Side-chain choices for a nanobody against a HIT family hydrolase

How does a binder cover nonpolar surface when charged groups lie right beside it? This site mixes leucine, isoleucine and alanine with acidic and basic side chains, across a helical face and neighboring strands joined by a loop. The target is a protein from unclassified Candidatus Dependentiae, annotated as diadenosine tetraphosphate (Ap4A) hydrolase and other HIT family hydrolase, and the binder is a nanobody of 124 residues. All structures and binding outcomes here are computed predictions, with no measurements behind them.

Target sequence: MVRVMDIKNCIFCKIIAKEIPSDIILENDDILVIKDLHPKAPIHYLIIPKKHIVNIKELHDADLLNAAQIMIAARELSRKLSGDGSFRLIMNNGADSGQSVFHMHCHFLSGKKMLDF

Starting nanobody: EVQLVESGGGLVQPGGSLRLSCAASGFFIMLYAMSWVRQAPGKGLEWIGRIRSSGKTNYNPSLKSLVTISRDNSKNTLYLQMNSLRAEDTATYYCAKGDFFYYSDDHFGNIDYWGQGTTVTVSS

Here is the predicted structure of the unmutated complex.
């Protein structure tokens, strides 16, 4: 479920529409991959479905392909990594869990040994 | 394992129509761009068109009036409908799977896998 006002105020929707510049790594019709502005690892990308879906809780069955596309994007990004291709994926769902942009996205983190969480 | 198996080729009279099929396995065609490409004897590759994951199609402008690309996602099968065939349409026709990420006008540069091809001969 997507509200018109949410789309107008969404920073990721503006980036997808090319209204705001970003550092695009890879893209297709359905997925945008950009660098995170405040990286937490030497490699820190955001995998962003172009359709405005608020988060996982709001994912409808009609949108399940968008979830699959996030996983496929992560696989393809990992194949471009050096070494064993190790990475961590993080999706924050809801403000208390750290979601600050309410457009579903997945953090892709790599390039260092990750601590236990 | 990714496989693409074209079928439906053969001998056809000028002015005739033909539908080619491409049965895909090892991936879901609905998640990728799928293309048709042909190669006439002694000639280079000619891109025919593609269908994107969204279902949108793009065609070689010189062939647009003669061809239609479609798919049946439930059968994981890509189709090429060709009409008003002429001798110059004699070629081997290939089905091709695109890479997941592509961001280029290069119709061939984003192709991940090719089928073995099916031969169409247009002859009176």
């Amino acid at each position: 479920m997507v509200r018109v006002m949410d789309i107008k105020n969404c920073i990721f929707c503006k980036i997808i529409a090319k209204e705001i510049p970003s550092d695009i790594i890879l893209e297709n019709d359905d997925i945008l991959v950009i660098k995170d502005l405040h990286p937490k690892a030497p490699i820190h990308y955001l995998i962003i479905p172009k359709k405005h879906i608020v988060n996982i809780k709001e994912l409808h069955d009609a949108d399940l392909l968008n979830a699959a596309q996030i996983m496929i994007a992560a696989r393809e990004l990992s194949r471009k990594l050096s070494g064993d291709g190790s990475f961590r994926l993080i999706m924050n769902n809801g403000a208390d869990s750290g979601q600050s942009v309410f457009h579903m996205h997945c953090h892709f983190l790599s390039g260092k040994k990750m601590l236990d969480f | 394992e990714v496989q693409l198996v074209e079928s439906g080729g053969g001998l056809v009279q000028p002015g005739g129509s033909l539908r080619l099929s491409c049965a895909a396995s090892g991936f879901f065609i609905m998640l990728y761009a799928m293309s048709w490409v042909r190669q006439a004897p002694g000639k280079g590759l000619e891109w025919i068109g593609r269908i994107r994951s969204s279902g949108k199609t793009n065609y070689n402008p010189s062939l647009k009036s003669l061809v239609t690309i479609s798919r049946d996602n439930s059968k994981n099968t890509l189709y090429l409908q060709m009409n008003s065939l002429r001798a110059e349409d004699t070629a081997t026709y290939y089905c091709a799977k695109g890479d997941f990420f592509y961001y280029s006008d290069d119709h061939f540069g984003n192709i991940d896998y090719w089928g073995q091809g099916t031969t169409v001969t247009v002859s009176s």

Numbering is sequential along each chain and follows no antibody scheme. Each candidate is compared with the parent sequence, the best design up to that point. Changes are always in the nanobody, whose binding loops are CDR1, CDR2 and CDR3.

What does glutamine in place of Phe100 do in CDR3?

Prediction: The change is predicted to be strongly deleterious. Phe100 lies against the target's helical residues Gln69, Ile72, Ala73 and Glu76, and makes a backbone hydrogen bond to Asn28. The glutamine candidate yields no reliable model of the complex, so its contacts are unknown. A flexible, polar amide is probably a poor substitute for a broad nonpolar ring.

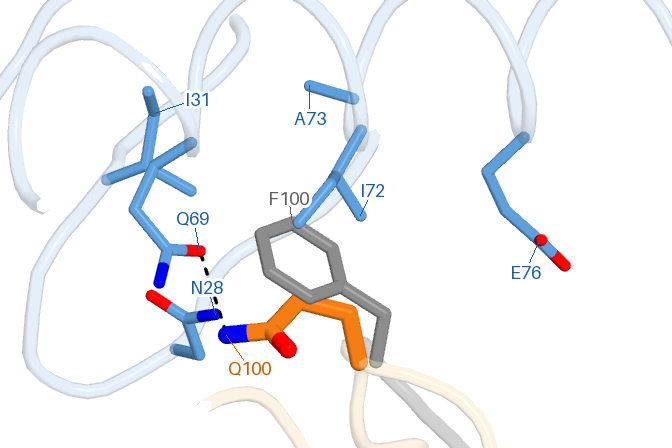
Glutamine (orange) in place of Phe100 (gray), with target residues in blue, including Asn28, Gln69, Ile72 and Glu76. Dashes in these pictures mark polar contacts in a single prediction; the text counts only contacts that most of the models share.

How does histidine in place of Phe101, the next CDR3 residue, fare?

Prediction: Predicted binding is weaker. Phe101 spans the target's strands and helix, touching Leu26, Glu27 and Val33 as well as Ala73 and Glu76. Histidine keeps only Leu26, which the binder's Phe100 now also reaches. The smaller, more polar ring seems unable to bridge these surfaces.

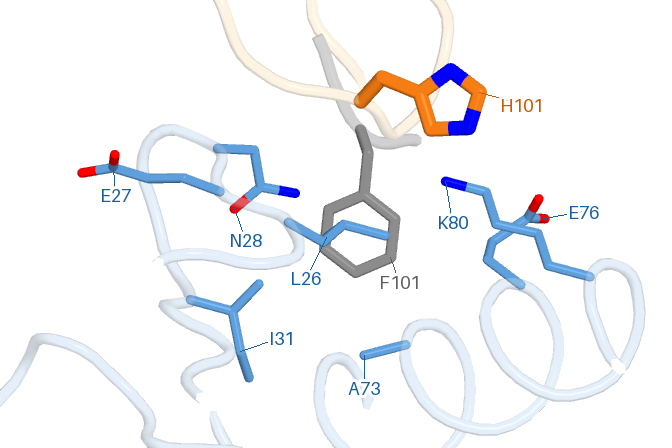
Histidine in place of Phe101, near target residues Leu26, Glu27, Ala73 and Glu76.

What follows from threonine in place of Ser53 in CDR2?

Prediction: Predicted affinity is higher, and this candidate becomes the parent sequence. Both residues form a hydrogen bond to Asp30 in the target's loop, so the contacts do not explain the gain. Threonine's extra methyl group may help hold the hydroxyl in a useful orientation.

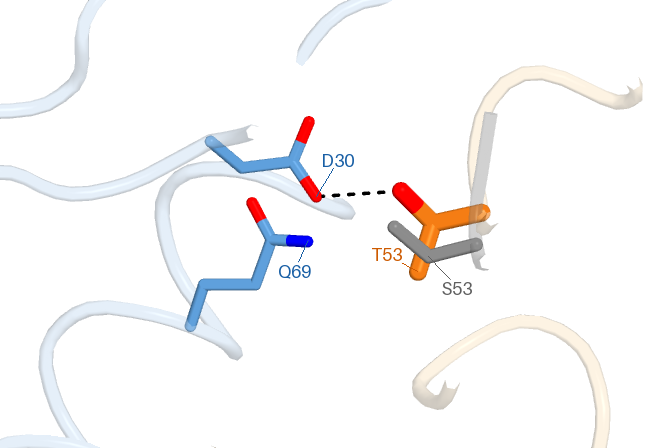
Threonine in place of Ser53, with the target's Asp30 and Gln69.

In CDR1, what is the effect of methionine in place of Tyr32?

Prediction: This change is predicted to be deleterious. Tyr32 forms a hydrogen bond with the target's Arg75, whereas methionine makes no lasting contact. Its sulfur is a poor hydrogen-bond acceptor, which plausibly leaves it unable to replace the tyrosine hydroxyl.

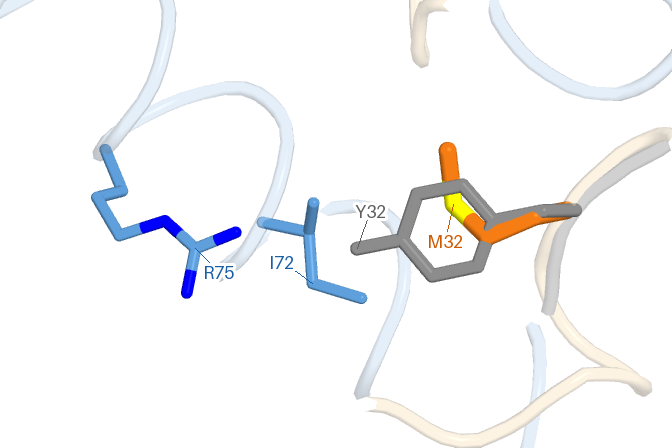
Methionine in place of Tyr32, with the target's Ile72 and Arg75.

How does leucine in place of Phe101 compare with the parent sequence?

Prediction: Predicted binding is much weaker. Of the ring's target partners, leucine retains just Leu26. A backbone hydrogen bond that this parent makes between binder Tyr102 and target Glu27 also disappears, suggesting that the ring helps position the adjoining part of CDR3.

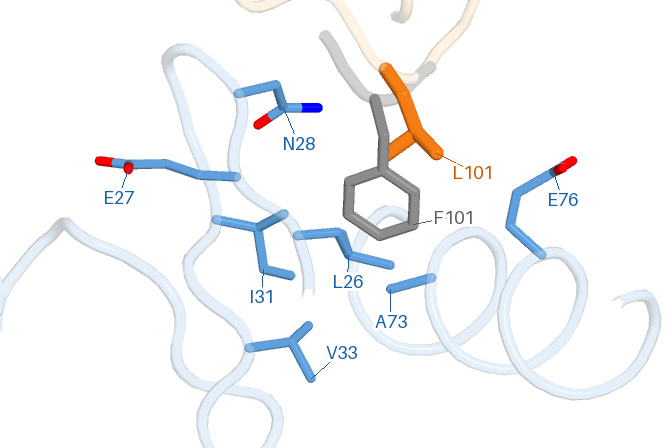
Leucine in place of Phe101, near target residues Leu26, Glu27, Val33 and Ala73.

What happens with isoleucine in place of Phe101?

Prediction: The candidate has lower predicted affinity. Isoleucine touches the target's Leu26 but gives up Glu27, Val33, Ala73 and Glu76. A new backbone hydrogen bond from binder Leu31 to target Gln69 does not make up the difference. Nonpolar character alone appears insufficient without the ring's reach and flat shape.

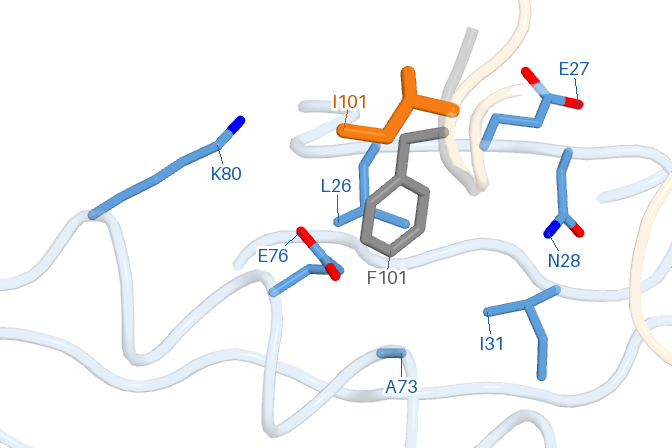
Isoleucine in place of Phe101, near target residues Leu26, Glu27, Ala73 and Glu76.

And what of isoleucine in place of Phe100?

Prediction: Predicted affinity is far lower. The backbone hydrogen bond to the target's Asn28 survives, as does contact with Gln69 and Ile72, but Ala73 and Glu76 are lost. The shorter, branched side chain probably covers too little of the helix.

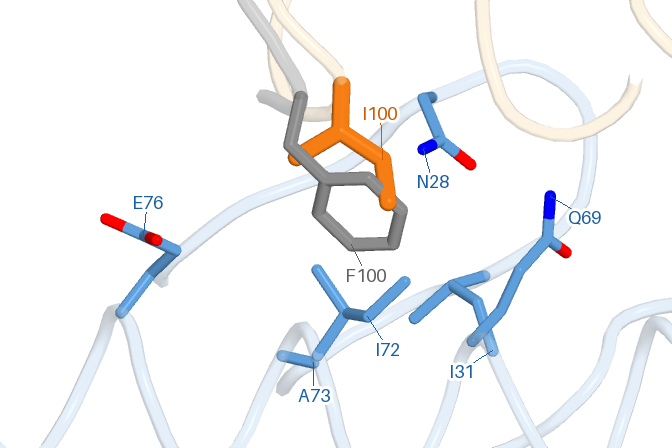
Isoleucine in place of Phe100, near target residues Gln69, Ile72, Ala73 and Glu76.

Further along CDR3, what does proline in place of Tyr103 do?

Prediction: The change is predicted to be neutral, and it is not carried forward. In this parent, Tyr103 rests against the target's Leu26, while proline has no persistent partner. The tyrosine contact therefore seems to contribute little overall.

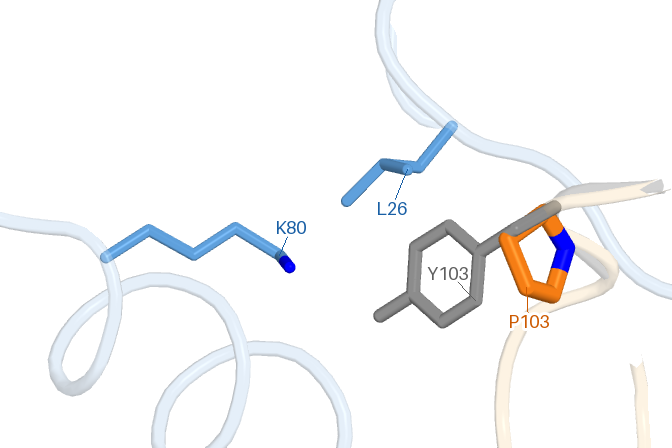
Proline in place of Tyr103, with the target's Leu26 and Lys80.

How does valine in place of Tyr103 fare?

Prediction: Predicted binding is stronger, and Val103 joins Thr53 in the parent sequence. Like proline, valine gives up the target's Leu26 and forms no stable contact of its own, so the contacts leave the improvement unexplained. An effect on the loop's preferred shape is one possibility.

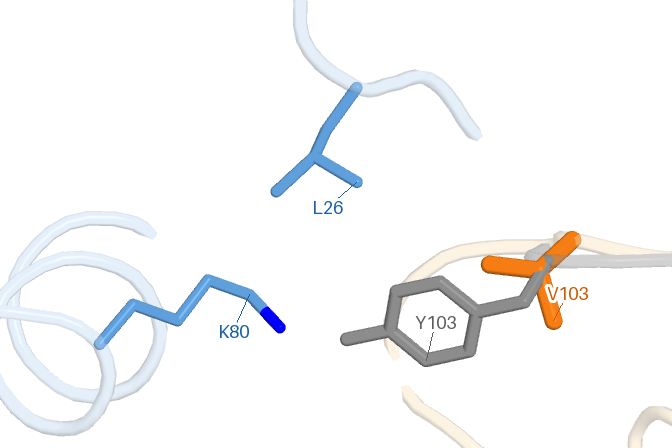
Valine in place of Tyr103, with the target's Leu26 and Lys80.

What is the effect of tyrosine in place of Phe101?

Prediction: It is predicted to be strongly deleterious. Tyrosine keeps the target's Leu26 and reaches Lys80, but loses Glu27, Val33, Ala73 and Glu76. The added hydroxyl needs room and is costly to bury without a partner, which may push the ring out of the position phenylalanine occupies.

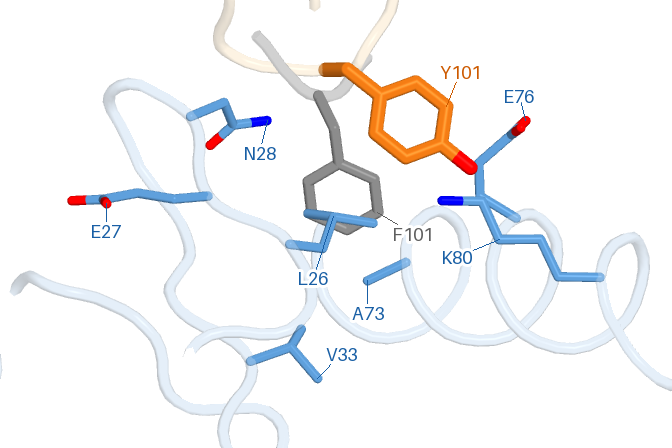
Tyrosine in place of Phe101, near target residues Leu26, Val33, Glu76 and Lys80.

With Val103 now present, what does leucine in place of Phe101 do?

Prediction: Predicted affinity is again much lower. Leucine meets the target's Leu26 and Glu76 but misses Glu27, Val33 and Ala73, and the hydrogen bond between binder Tyr32 and target Arg75 is lost. In both parents, then, leucine also costs a bond elsewhere, hinting that Phe101 helps seat the wider interface.

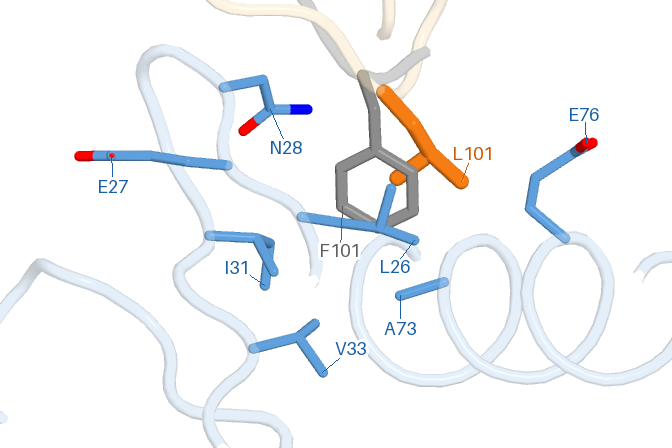
Leucine in place of Phe101, near target residues Leu26, Val33, Ala73 and Glu76.

In CDR2, how does lysine in place of Arg52 compare?

Prediction: The candidate's predicted binding is weaker. Lysine preserves the salt bridge to the target's Asp29 and also lies against that residue, but binder Met30 loses touch with target Leu65. Positive charge is apparently not the whole requirement, and arginine's broad, flat end group may set a more suitable geometry.

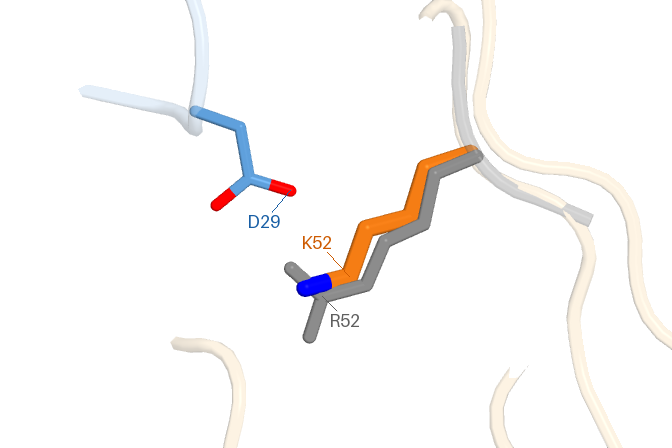
Lysine in place of Arg52, with the target's Asp29.

What follows from histidine in place of Phe100?

Prediction: Predicted binding is far weaker. Histidine retains the backbone hydrogen bond to the target's Asn28 and contact with Ile72, Ala73 and Glu76, but loses the packing that Phe100 has with Ile31 and Gln69 in this parent. Binder Leu31 gains a backbone hydrogen bond to Gln69 without rescuing the candidate. This ring is probably too small and polar for the patch.

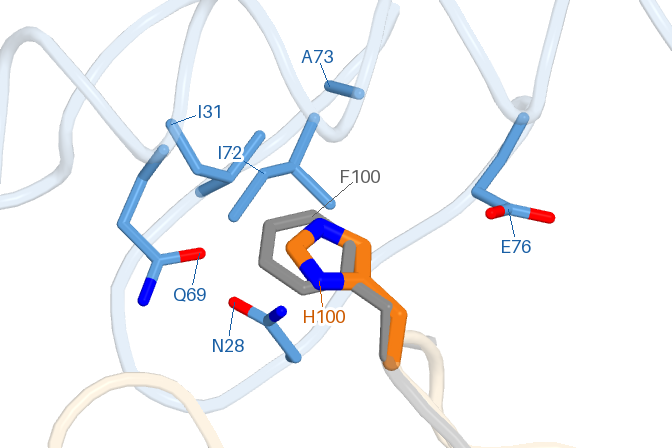
Histidine in place of Phe100, near target residues Asn28, Ile31, Gln69 and Ile72.

What happens with phenylalanine in place of Leu31 in CDR1?

Prediction: The change is predicted to be beneficial, and it enters the parent sequence. Leucine touches the target's Leu65 and Ile72. Phenylalanine keeps these and adds Ala68 and Gln69, which lie between them on the same helical face. Fuller coverage of this largely nonpolar strip likely accounts for the gain.

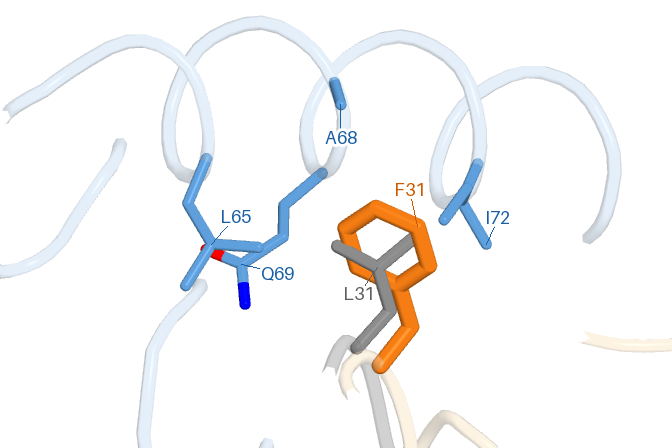
Phenylalanine in place of Leu31, with the target's Leu65, Ala68, Gln69 and Ile72.

In CDR3, what does valine in place of Tyr102 do?

Prediction: Predicted affinity is essentially unchanged, and the parent keeps Tyr102. Valine preserves the backbone-to-backbone hydrogen bond with the target's Glu27 and the contact with Asn28, while losing both packing and a hydrogen bond with Asp29. The backbone may matter more here than the ring or its hydroxyl.

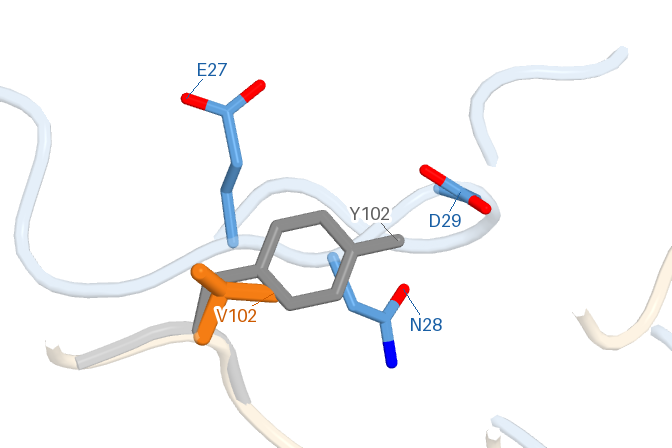
Valine in place of Tyr102, with the target's Glu27, Asn28 and Asp29.

The best design overall carries phenylalanine in place of Leu31, threonine in place of Ser53 and valine in place of Tyr103. Its predicted binding is much stronger than that of the starting nanobody, and its interface is modelled with confidence.

Final nanobody: EVQLVESGGGLVQPGGSLRLSCAASGFFIMFYAMSWVRQAPGKGLEWIGRIRTSGKTNYNPSLKSLVTISRDNSKNTLYLQMNSLRAEDTATYYCAKGDFFYVSDDHFGNIDYWGQGTTVTVSS

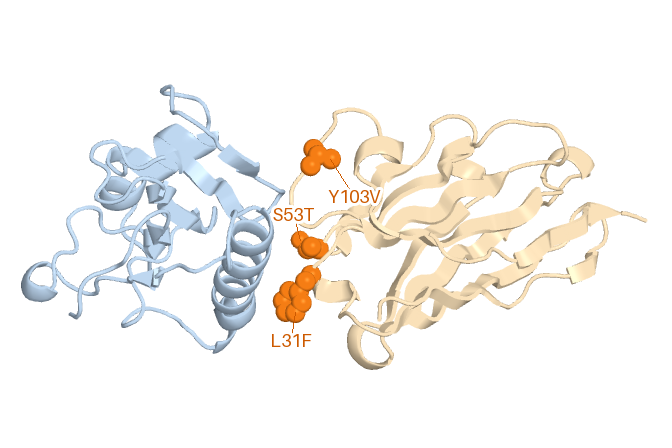
The whole final complex, with the target in pale blue, the binder in pale orange and the side chains that differ from the start as orange spheres.

For this target, the predictions favor a nonpolar aromatic core with polar bonds around it. The binder's Phe100 covers the target helix near Ile72 and Ala73, and Phe101 links that helix to the strands at Leu26 and Val33. Phenylalanine at binder position 31 extends the coverage along the helix, beside Met30. Around this core, the predictions favor Tyr32 for a hydrogen bond to the target's Arg75, arginine over lysine at position 52 for the salt bridge to Asp29, and threonine over serine at position 53 opposite Asp30. Binder position 102 accepts tyrosine or valine with its backbone bond intact, and position 103 does best with valine among the residues tried, despite having no lasting target contact.

The changes to avoid most are those at Phe100 and Phe101, where every replacement tried lowers predicted affinity, whether polar, aliphatic or another ring. Even substitutions that look conservative, such as tyrosine at position 101 or lysine at position 52, are predicted to be deleterious.